The target is a bacterial DUF6894 domain-containing protein: MPIFFIHSRRGGEIVRDVEGQELPGLEAAQAAATATVRELLADEIKHAKGPTLEAMIIADENGKELMTVRAKDILPEPLK

The starting antibody Fv, with each chain numbered sequentially: VH: EVQLVESGGGLVKPGGSLKLSCAASGFTFGKYGMSWVRQTPEKRLEWVAMILRNGDTTYYPDSVKGRFTISRDNAKNTLYLQMSSLRSEDTAMYYCARVHSYFGFDYWGQGTLVTVSA VL: DIQMTQSPASQSASLGESVTITCLASQTIQLSLAWYQQKPGKSPQLLIYAASMLRDGVPSRFSGSGSGTKFSFKISSLQAEDFVSYYCQQYWSPPTTFGGGTKLEIK

Folding the sequences together gives this model.
Amino acid sequence: MPIFFIHSRRGGEIVRDVEGQELPGLEAAQAAATATVRELLADEIKHAKGPTLEAMIIADENGKELMTVRAKDILPEPLK
Amino acid sequence: EVQLVESGGGLVKPGGSLKLSCAASGFTFGKYGMSWVRQTPEKRLEWVAMILRNGDTTYYPDSVKGRFTISRDNAKNTLYLQMSSLRSEDTAMYYCARVHSYFGFDYWGQGTLVTVSA
Amino acid sequence: DIQMTQSPASQSASLGESVTITCLASQTIQLSLAWYQQKPGKSPQLLIYAASMLRDGVPSRFSGSGSGTKFSFKISSLQAEDFVSYYCQQYWSPPTTFGGGTKLEIK
Repeated sequence: MPIFFIHSRRGGEIVRDVEGQELPGLEAAQAAATATVRELLADEIKHAKGPTLEAMIIADENGKELMTVRAKDILPEPLK
Repeated sequence: EVQLVESGGGLVKPGGSLKLSCAASGFTFGKYGMSWVRQTPEKRLEWVAMILRNGDTTYYPDSVKGRFTISRDNAKNTLYLQMSSLRSEDTAMYYCARVHSYFGFDYWGQGTLVTVSA
Repeated sequence: DIQMTQSPASQSASLGESVTITCLASQTIQLSLAWYQQKPGKSPQLLIYAASMLRDGVPSRFSGSGSGTKFSFKISSLQAEDFVSYYCQQYWSPPTTFGGGTKLEIK
């Protein structure tokens, strides 16, 4: 099962996904990135600190960037 | 509530083996990567193993590679660390930690002490 | 491997004061830095991720800043429970590594 790394970008800079995820393909990685955007945006609503989430960047295990999921294209979900 | 409870620590002689366990509860275990982190008597923190959520992929630093094996049983919500060829420098408090790819190690157990002494 | 140099190793301060702890990375880690608090006899607890993002439930007197190679952790208006140990961690490149720690002591 291939490994995907789903990094995040904030303030033009990267927070790396050092763990990676074993996912069956790019479609699954896109779904995981979308879910992560919702989680991180919800956390930002609670705390309102630091640079805002701009995007998730999906890469393969060799570091090749495969897709970008922009945060502005995802509807935020509030966290309670 | 997220809880991680380590067990299996103890006193062992150099060259010996020991298997640590970490019982997880309060979250969907199979949705998270897991890690072992140790704290030396000098209070330095050292990462020692990481395993991805489905258990197929593991990572180790050079200091333990080939001697330690991380594994998990998602049906039992349990993380393991098999330690072999133990050395005195492996003496530490061993923590089980949940991995969050963007937060770091977001939940830690209370640790289990491993003492390697002749 | 990325080395994290944390300073100071120990710091004395009084209640109500502010303190700043620094971590230097041996190479750029952009924003991939976390800060942990460790009370005596307890495991580390994550306070700050992505250099500056406070974890849910962490008091606002804690803050983090920096990117690249130099990072700061600040506690404003020190309270009695803050006089414990603190660690930074880079998670940019395996192996993930920690700073040497800072013990904060009440003056």

All structures here are modeled, so every effect on binding is a prediction rather than a measurement.

Round 1. Evaluate heavy D56G + heavy F103P + light L31N + light R55Q against the template (the best design so far, here the start): better binder, worse binder, or equivalent? Heavy D56 (CDR-H2) lies near the target's like-charged E22, and heavy F103 (CDR-H3) rests on target L40. Light L31 (CDR-L1) touches target R10, E13 and V15 and pairs backbones with I14, while light R55 (CDR-L2) grazes target H47.

Prediction: a far worse binder, so the template stays. No reliable pose emerges. Losing two hydrophobic side chains may matter, but the replacements cannot be separated.

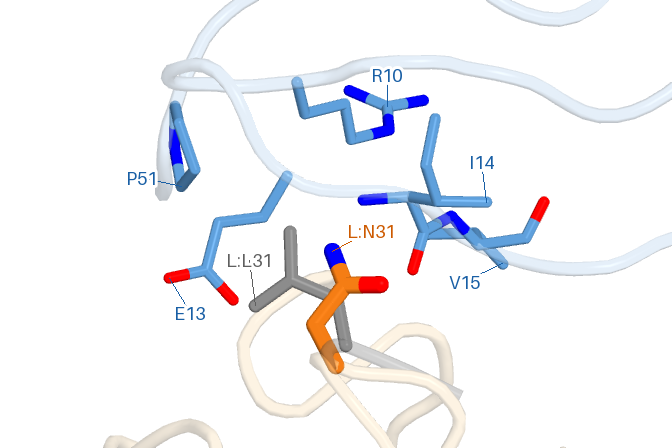
Light L31N overlaid on the template's pose near target R10, E13 and V15, with the old side chain gray, the new one orange and target residues blue. These views use one predicted model apiece and draw its polar contacts as dashes; some don't hold up in repeat predictions, and the text doesn't count them.

Round 2. With heavy D56E + heavy V99A + heavy Y102W + light A50G, would you expect a stronger or weaker binder? Heavy D56 neighbors target E22. In CDR-H3, V99 touches target E19, and Y102 hydrogen-bonds to the target's I6 backbone amid D17, T36, L40 and M56. Light A50 (CDR-L2) meets target V15.

Prediction: weaker, and the template stands. Heavy E56 adds hydrogen bonds to target M1 and E22, but both shortened residues lose contact. Heavy W102 retains only target T36 and M56, suggesting that its larger ring fits poorly.

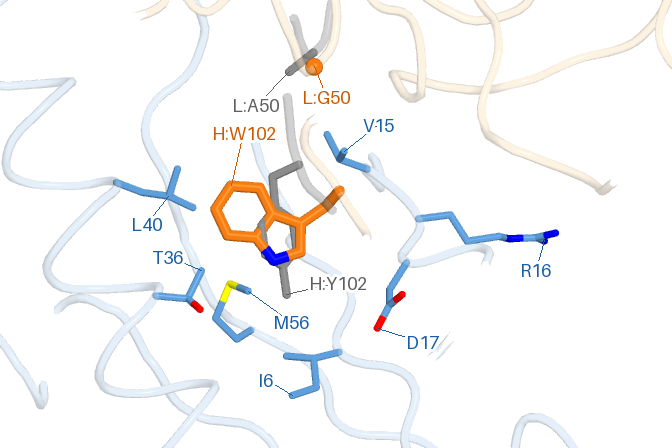
Heavy Y102W and light A50G beside target I6, V15, T36, L40 and M56.

Round 3. True or false: light S52I + light L54F changes modeled binding very little. Both are in CDR-L2, where S52 skims the target's K49–P51 loop and L54 leans on its K49.

Prediction: true, and neither is kept. Light I52 settles against target G50 and P51, and light F54 reaches target H47. Losses elsewhere, including light S67's hydrogen bond to target E13, may offset these gains.

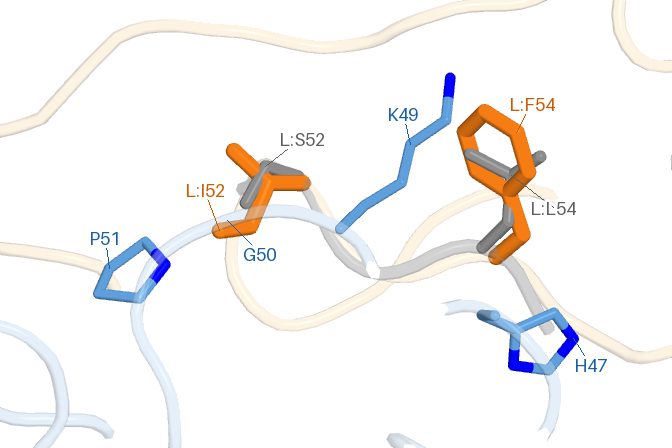
Light L54F and light S52I beside target H47, K49, G50 and P51.

Round 4. Is modeled binding gained or reduced with heavy G55D + heavy S101D? G55 (CDR-H2) has no lasting contact, while S101 (CDR-H3) hydrogen-bonds to target D17 and E19.

Prediction: greatly reduced, so both are discarded. Heavy D55 lands beside target E22, and heavy D101 trades its hydrogen bonds for a negative charge next to target D17 and E19. Repulsion is the likely cause.

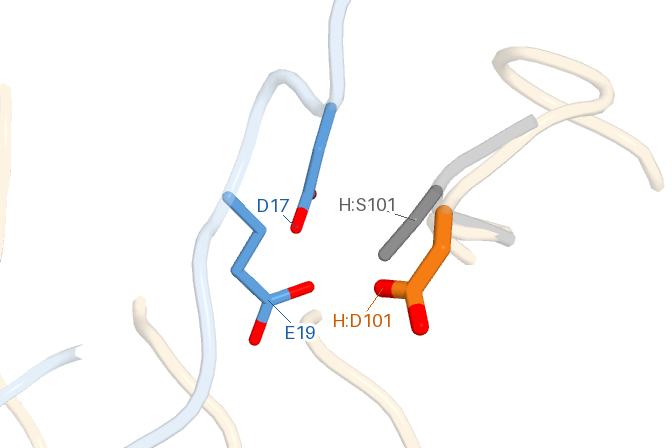
Heavy S101D beside target D17 and E19.

Round 5. Sort heavy L52P + heavy Y59K into one of three bins: stronger binder, weaker binder, or no change. In CDR-H2, L52 lies against target E19 and E22, and Y59 brushes target I3, F5 and E19.

Prediction: weaker binder, leaving the template in place. Heavy P52 hardly reaches target E19, heavy K59 only grazes target V18, and heavy T57 loses its side-chain hydrogen bond to target E22. Proline may be too short or too rigid here.

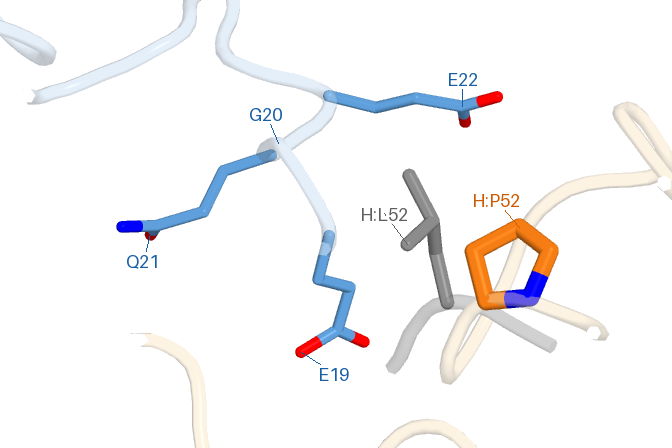
Heavy L52P beside target E19 through E22.

Round 6. How is modeled binding affected by light L31M + light S32T? These CDR-L1 residues follow the edge of a target strand. L31 touches its E13 and V15, plus nearby R10, and S32 hydrogen-bonds to its R16 backbone.

Prediction: negatively, and neither is retained. Light T32 adds a hydrogen bond to the target's I14 backbone. Light M31 keeps its backbone pairing but exchanges target R10 and V15 for P51, perhaps because leucine's branched shape fits better.

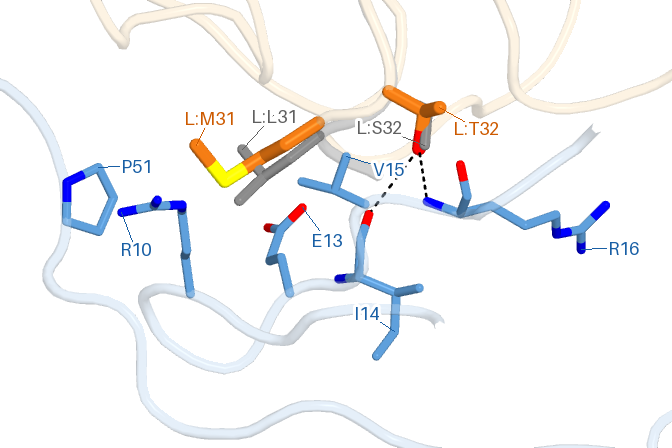
Light L31M and light S32T beside target R10, E13 through R16, and P51.

Round 7. Evaluate light S52G + light Y91H: better binder, worse binder, or equivalent? S52 skims the target's K49–P51 loop, and Y91 (CDR-L3) covers target V15 and V18.

Prediction: about equivalent, so the template stays. Light G52 makes no lasting contact. Light H91 gives up target V15 but hydrogen-bonds to the R16 backbone, apparently an even trade.

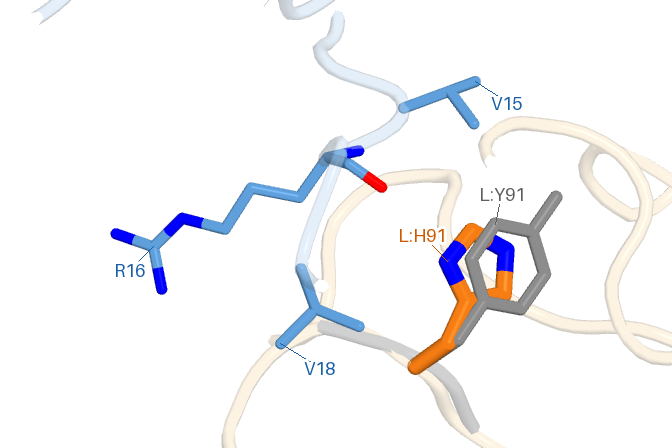
Light Y91H beside target V15, R16 and V18.

Round 8. Would you expect heavy L52Y + heavy Y102F to give a stronger or weaker binder? L52 touches target E19 and E22, and Y102 bonds to the target's I6 backbone from among T36, L40 and M56.

Prediction: much weaker, and both are dropped. The model finds no dependable pose. Phenylalanine lacks a hydrogen-bonding group, and tyrosine may crowd heavy position 52; either could be responsible.

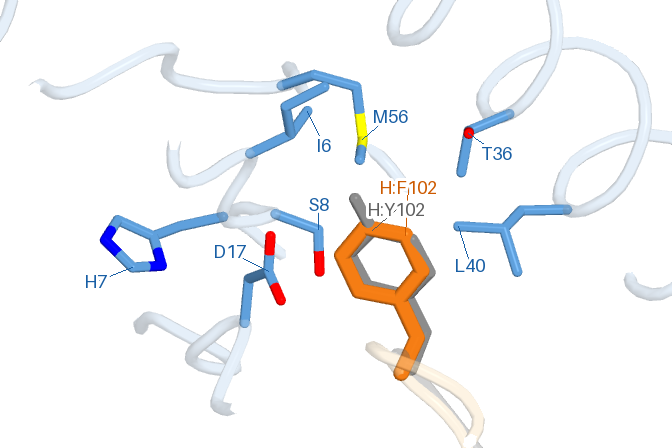
Heavy Y102F near target I6, T36, L40 and M56.

Round 9. True or false: heavy L52R + heavy Y102H changes modeled binding very little. Again, L52 starts against target E19 and E22, and Y102 is bonded to the target's I6 backbone.

Prediction: false; binding improves, and this becomes the template. Heavy R52 touches target I3 and hydrogen-bonds to the E19 backbone, bringing positive charge to an acidic loop. Heavy H102 preserves the bond to target I6 and the contacts with T36, L40 and M56. A compact polar ring seems to suit this pocket, though the two replacements share the credit.

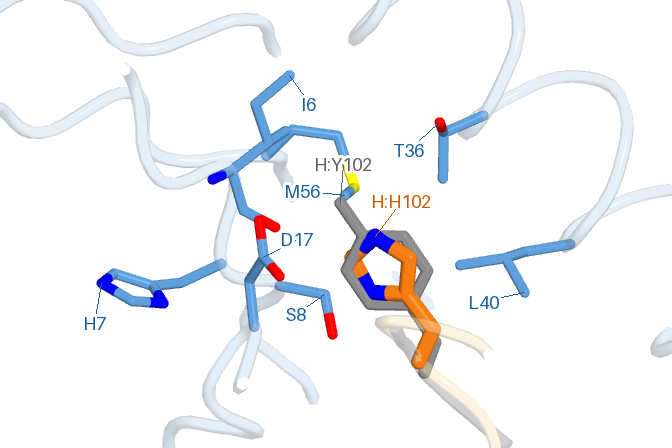
Heavy Y102H near target I6, T36, L40 and M56.

Round 10. Is modeled binding gained or reduced with heavy F103R + light M53Q? F103 rests on L40 in a target helix, and M53 (CDR-L2) touches target R10, E44 and K49.

Prediction: gained, and both enter the template. Heavy R103 still touches target L40 and forms salt bridges with E39 and D43. Light Q53 stays against target R10 and E44 while hydrogen-bonding to the backbone of K49 and P51. Each plausibly helps by adding polar partners while keeping much of the packing.

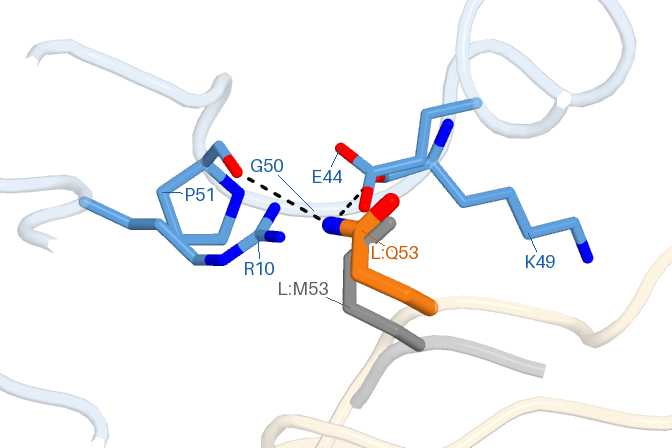
Light M53Q beside target R10, E44, K49, G50 and P51.

Round 11. Sort heavy N54D + heavy Y59R + light D56N + light P95H: stronger binder, weaker binder, or no change? Heavy N54 (CDR-H2) hydrogen-bonds to target E22, and heavy Y59 brushes target E19. Light D56 (CDR-L2) forms a salt bridge with target K46 but lies near D43. Light P95 (CDR-L3) has no steady contact.

Prediction: stronger binder, and all four are carried forward. Light N56 hydrogen-bonds to target K46 without repelling D43, which may help. Yet heavy D54 puts like charge beside target E22, heavy R59 only grazes target V18, and light H95 makes no lasting contact. The contacts explain this gain poorly.

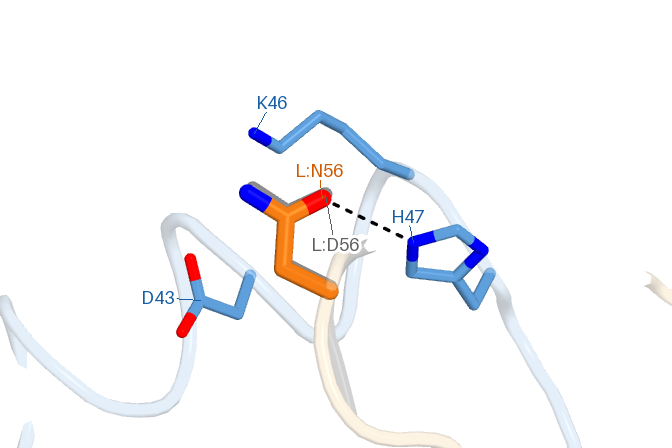
Light D56N beside target D43, K46 and H47.

Round 12. How is modeled binding affected by light L31I + light S32A + light A50L + light N56E? L31 and S32 hydrogen-bond to the target backbone at I14 and R16, respectively. A50 now touches target R10, and N56 bonds to target K46.

Prediction: very negatively, so the template holds. No trustworthy pose is found. Losing the serine hydroxyl, crowding light position 50 and restoring an acid near target D43 are all possible causes.

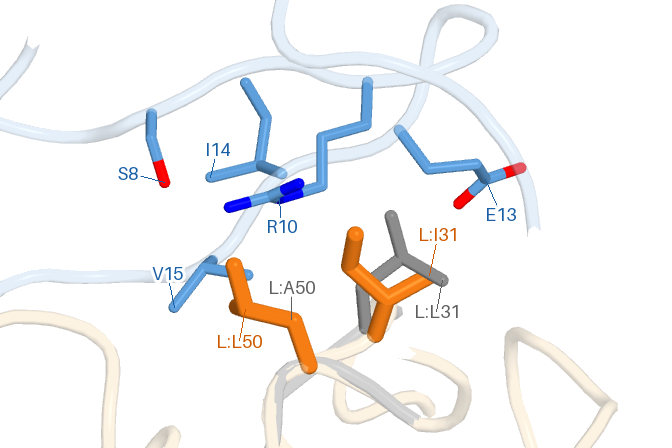
Light L31I and light A50L overlaid on the template's pose near target R10, E13, I14 and V15.

Round 13. Evaluate light I29V + light R55S: better binder, worse binder, or equivalent? I29 (CDR-L1) only brushes target I14, and R55 only brushes target H47.

Prediction: essentially equivalent, and neither is adopted. The smaller residues make the same faint contacts, suggesting that these side chains contribute little.

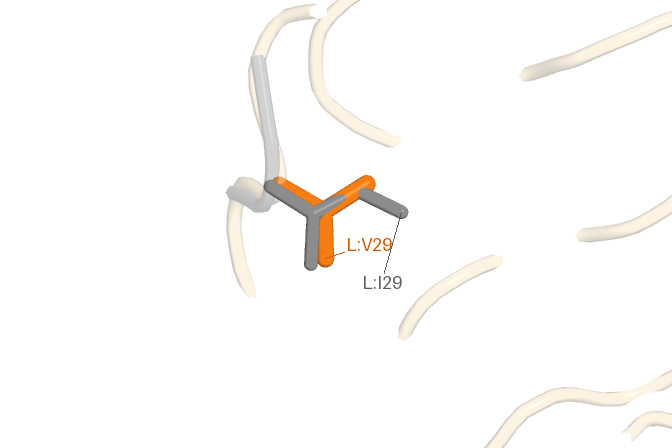
Light I29V, with no target residue close enough to be drawn.

Round 14. With light L31E + light Y49N + light W92Y + light P94F, would you expect a stronger or weaker binder? L31 touches target R10 and E13. Framework residue Y49 now rests on target L40 and hydrogen-bonds to E44. In CDR-L3, W92 covers target I14 and R16, and P94 meets target V18.

Prediction: far weaker, and the template is unchanged. The pose is too uncertain to read. An acid beside target E13 and the loss of large aromatic surfaces could both contribute.

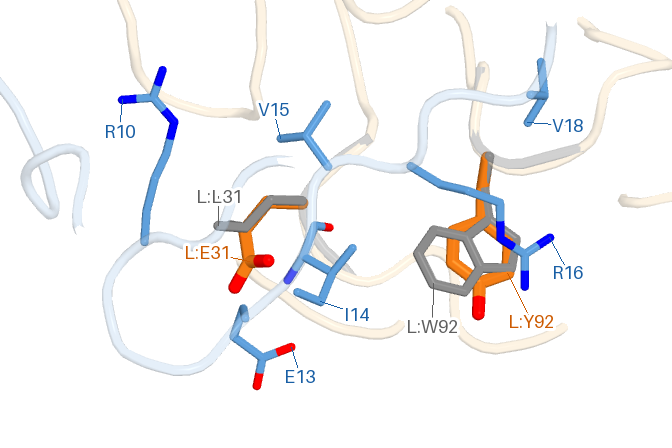
Light W92Y and light L31E overlaid on the template's pose near target R10, E13, I14 and R16.

Round 15. True or false: heavy D56E + heavy H102Y + light L31W + light Y49F changes modeled binding very little. Heavy D56 neighbors target E22, and heavy H102 now hydrogen-bonds to target S8 as well as I6. Light L31 lies along target R10 and E13, and light Y49 bonds to target E44.

Prediction: false; binding deteriorates sharply, and nothing is kept. No credible pose results. Tyrosine at heavy 102 worked in the starting design, so suspicion falls more on the bulky light W31 or the missing hydroxyl at light 49.

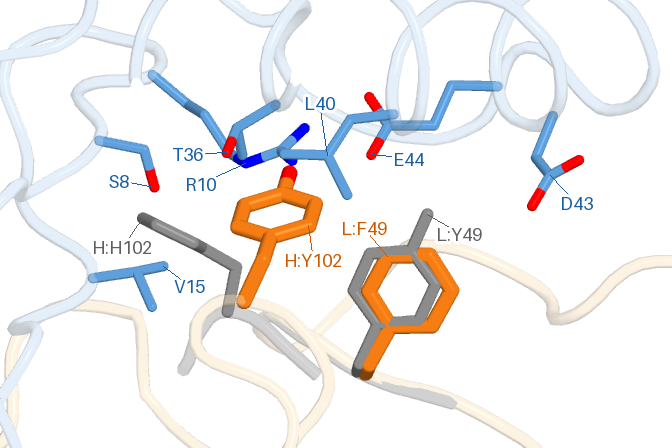
Heavy H102Y and light Y49F overlaid on the template's pose near target S8, T36, L40 and E44.

Round 16. Is modeled binding gained or reduced with light Y49F + light S52N? Y49 rests on target L40 and bonds to E44, while S52 skims the target's K49–P51 loop.

Prediction: greatly reduced, so the template remains. Light F49 loses the bond and only grazes target L40 and D43, while light N52 skims the loop as serine did. Since light 52 tolerated isoleucine and glycine earlier, the lost hydroxyl is the likelier cause, though it is not tested alone.

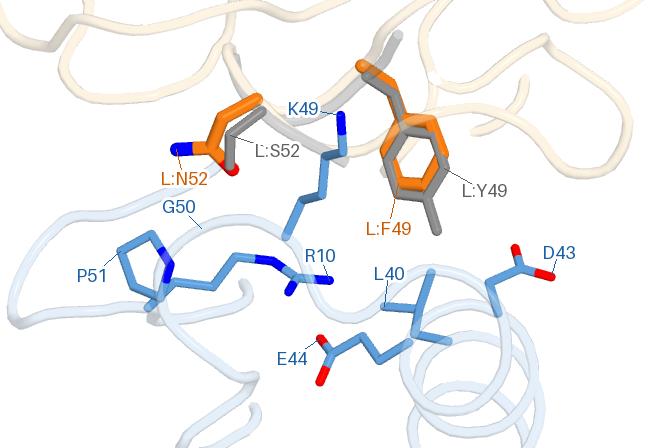
Light Y49F and light S52N beside target L40, D43, E44 and K49 through P51.

Round 17. Sort heavy G33Q + heavy D56Q + light S52L + light N56Q: stronger binder, weaker binder, or no change? Heavy G33 (CDR-H1) brushes target E19, and heavy D56 neighbors target E22. Light S52 skims the target's K49–P51 loop, and light N56 bonds to target K46.

Prediction: weaker binder, and all are set aside. Heavy Q33 bonds to the target's G20 backbone, light L52 meets target P51, and heavy Q56 has no lasting contact. However, light Q56 leaves target K46 for D43, and heavy S101 loses its bond to target D17. Those losses may outweigh the additions.

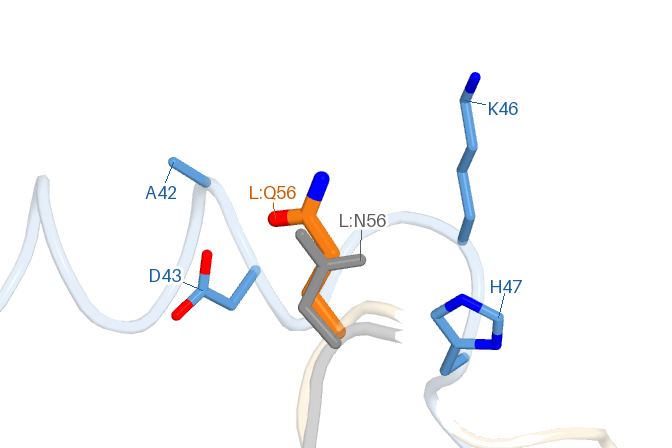
Light N56Q beside target A42, D43, K46 and H47.

The best design is the round 11 template, predicted to bind far better than the start and modeled with a confident interface. It carries heavy L52R + N54D + Y59R + Y102H + F103R and light M53Q + D56N + P95H.

Its sequence is: VH: EVQLVESGGGLVKPGGSLKLSCAASGFTFGKYGMSWVRQTPEKRLEWVAMIRRDGDTTRYPDSVKGRFTISRDNAKNTLYLQMSSLRSEDTAMYYCARVHSHRGFDYWGQGTLVTVSA VL: DIQMTQSPASQSASLGESVTITCLASQTIQLSLAWYQQKPGKSPQLLIYAASQLRNGVPSRFSGSGSGTKFSFKISSLQAEDFVSYYCQQYWSPHTTFGGGTKLEIK

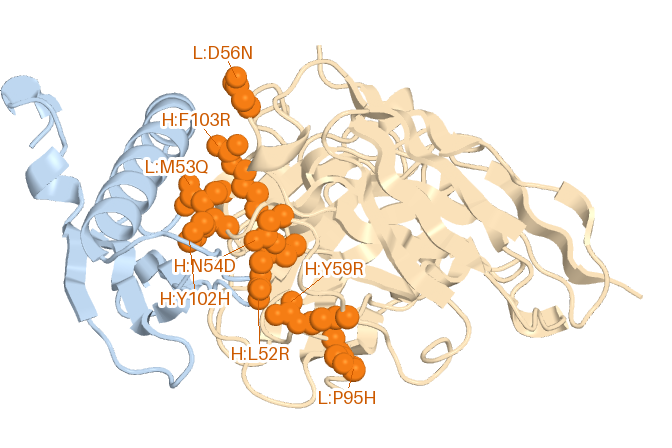
The whole final complex, with the target pale blue, the binder pale orange and side chains that differ from the start as orange spheres.

Because the replacements come in groups, preferences at single positions are inferences. On the heavy chain, the predictions favor a compact hydrogen-bonding ring at 102, where histidine reaches target I6 and S8 amid T36, L40 and M56. They favor arginine at 103 for target E39 and D43, arginine at 52 for the target's E19 loop, and serine at 101 beside target D17.

On the light chain, they favor keeping L31, S32 and W92 along the target's E13–R16 stretch, and Y49 with its hydroxyl toward target E44. Neutral amides suit the remaining key sites: glutamine at 53 for the backbone of the target's K49–P51 loop, and asparagine at 56 for target K46. Light 29, 52 and 55 appear to offer little.

The predictions argue against replacing light L31 or Y49, putting tryptophan or phenylalanine at heavy 102, and adding an acid beside target D17 and E19. Charge is not an absolute rule, since the best design tolerates heavy D54 and D56 near target E22. Nor are new contacts enough: they tend to disappoint when established ones are lost in exchange.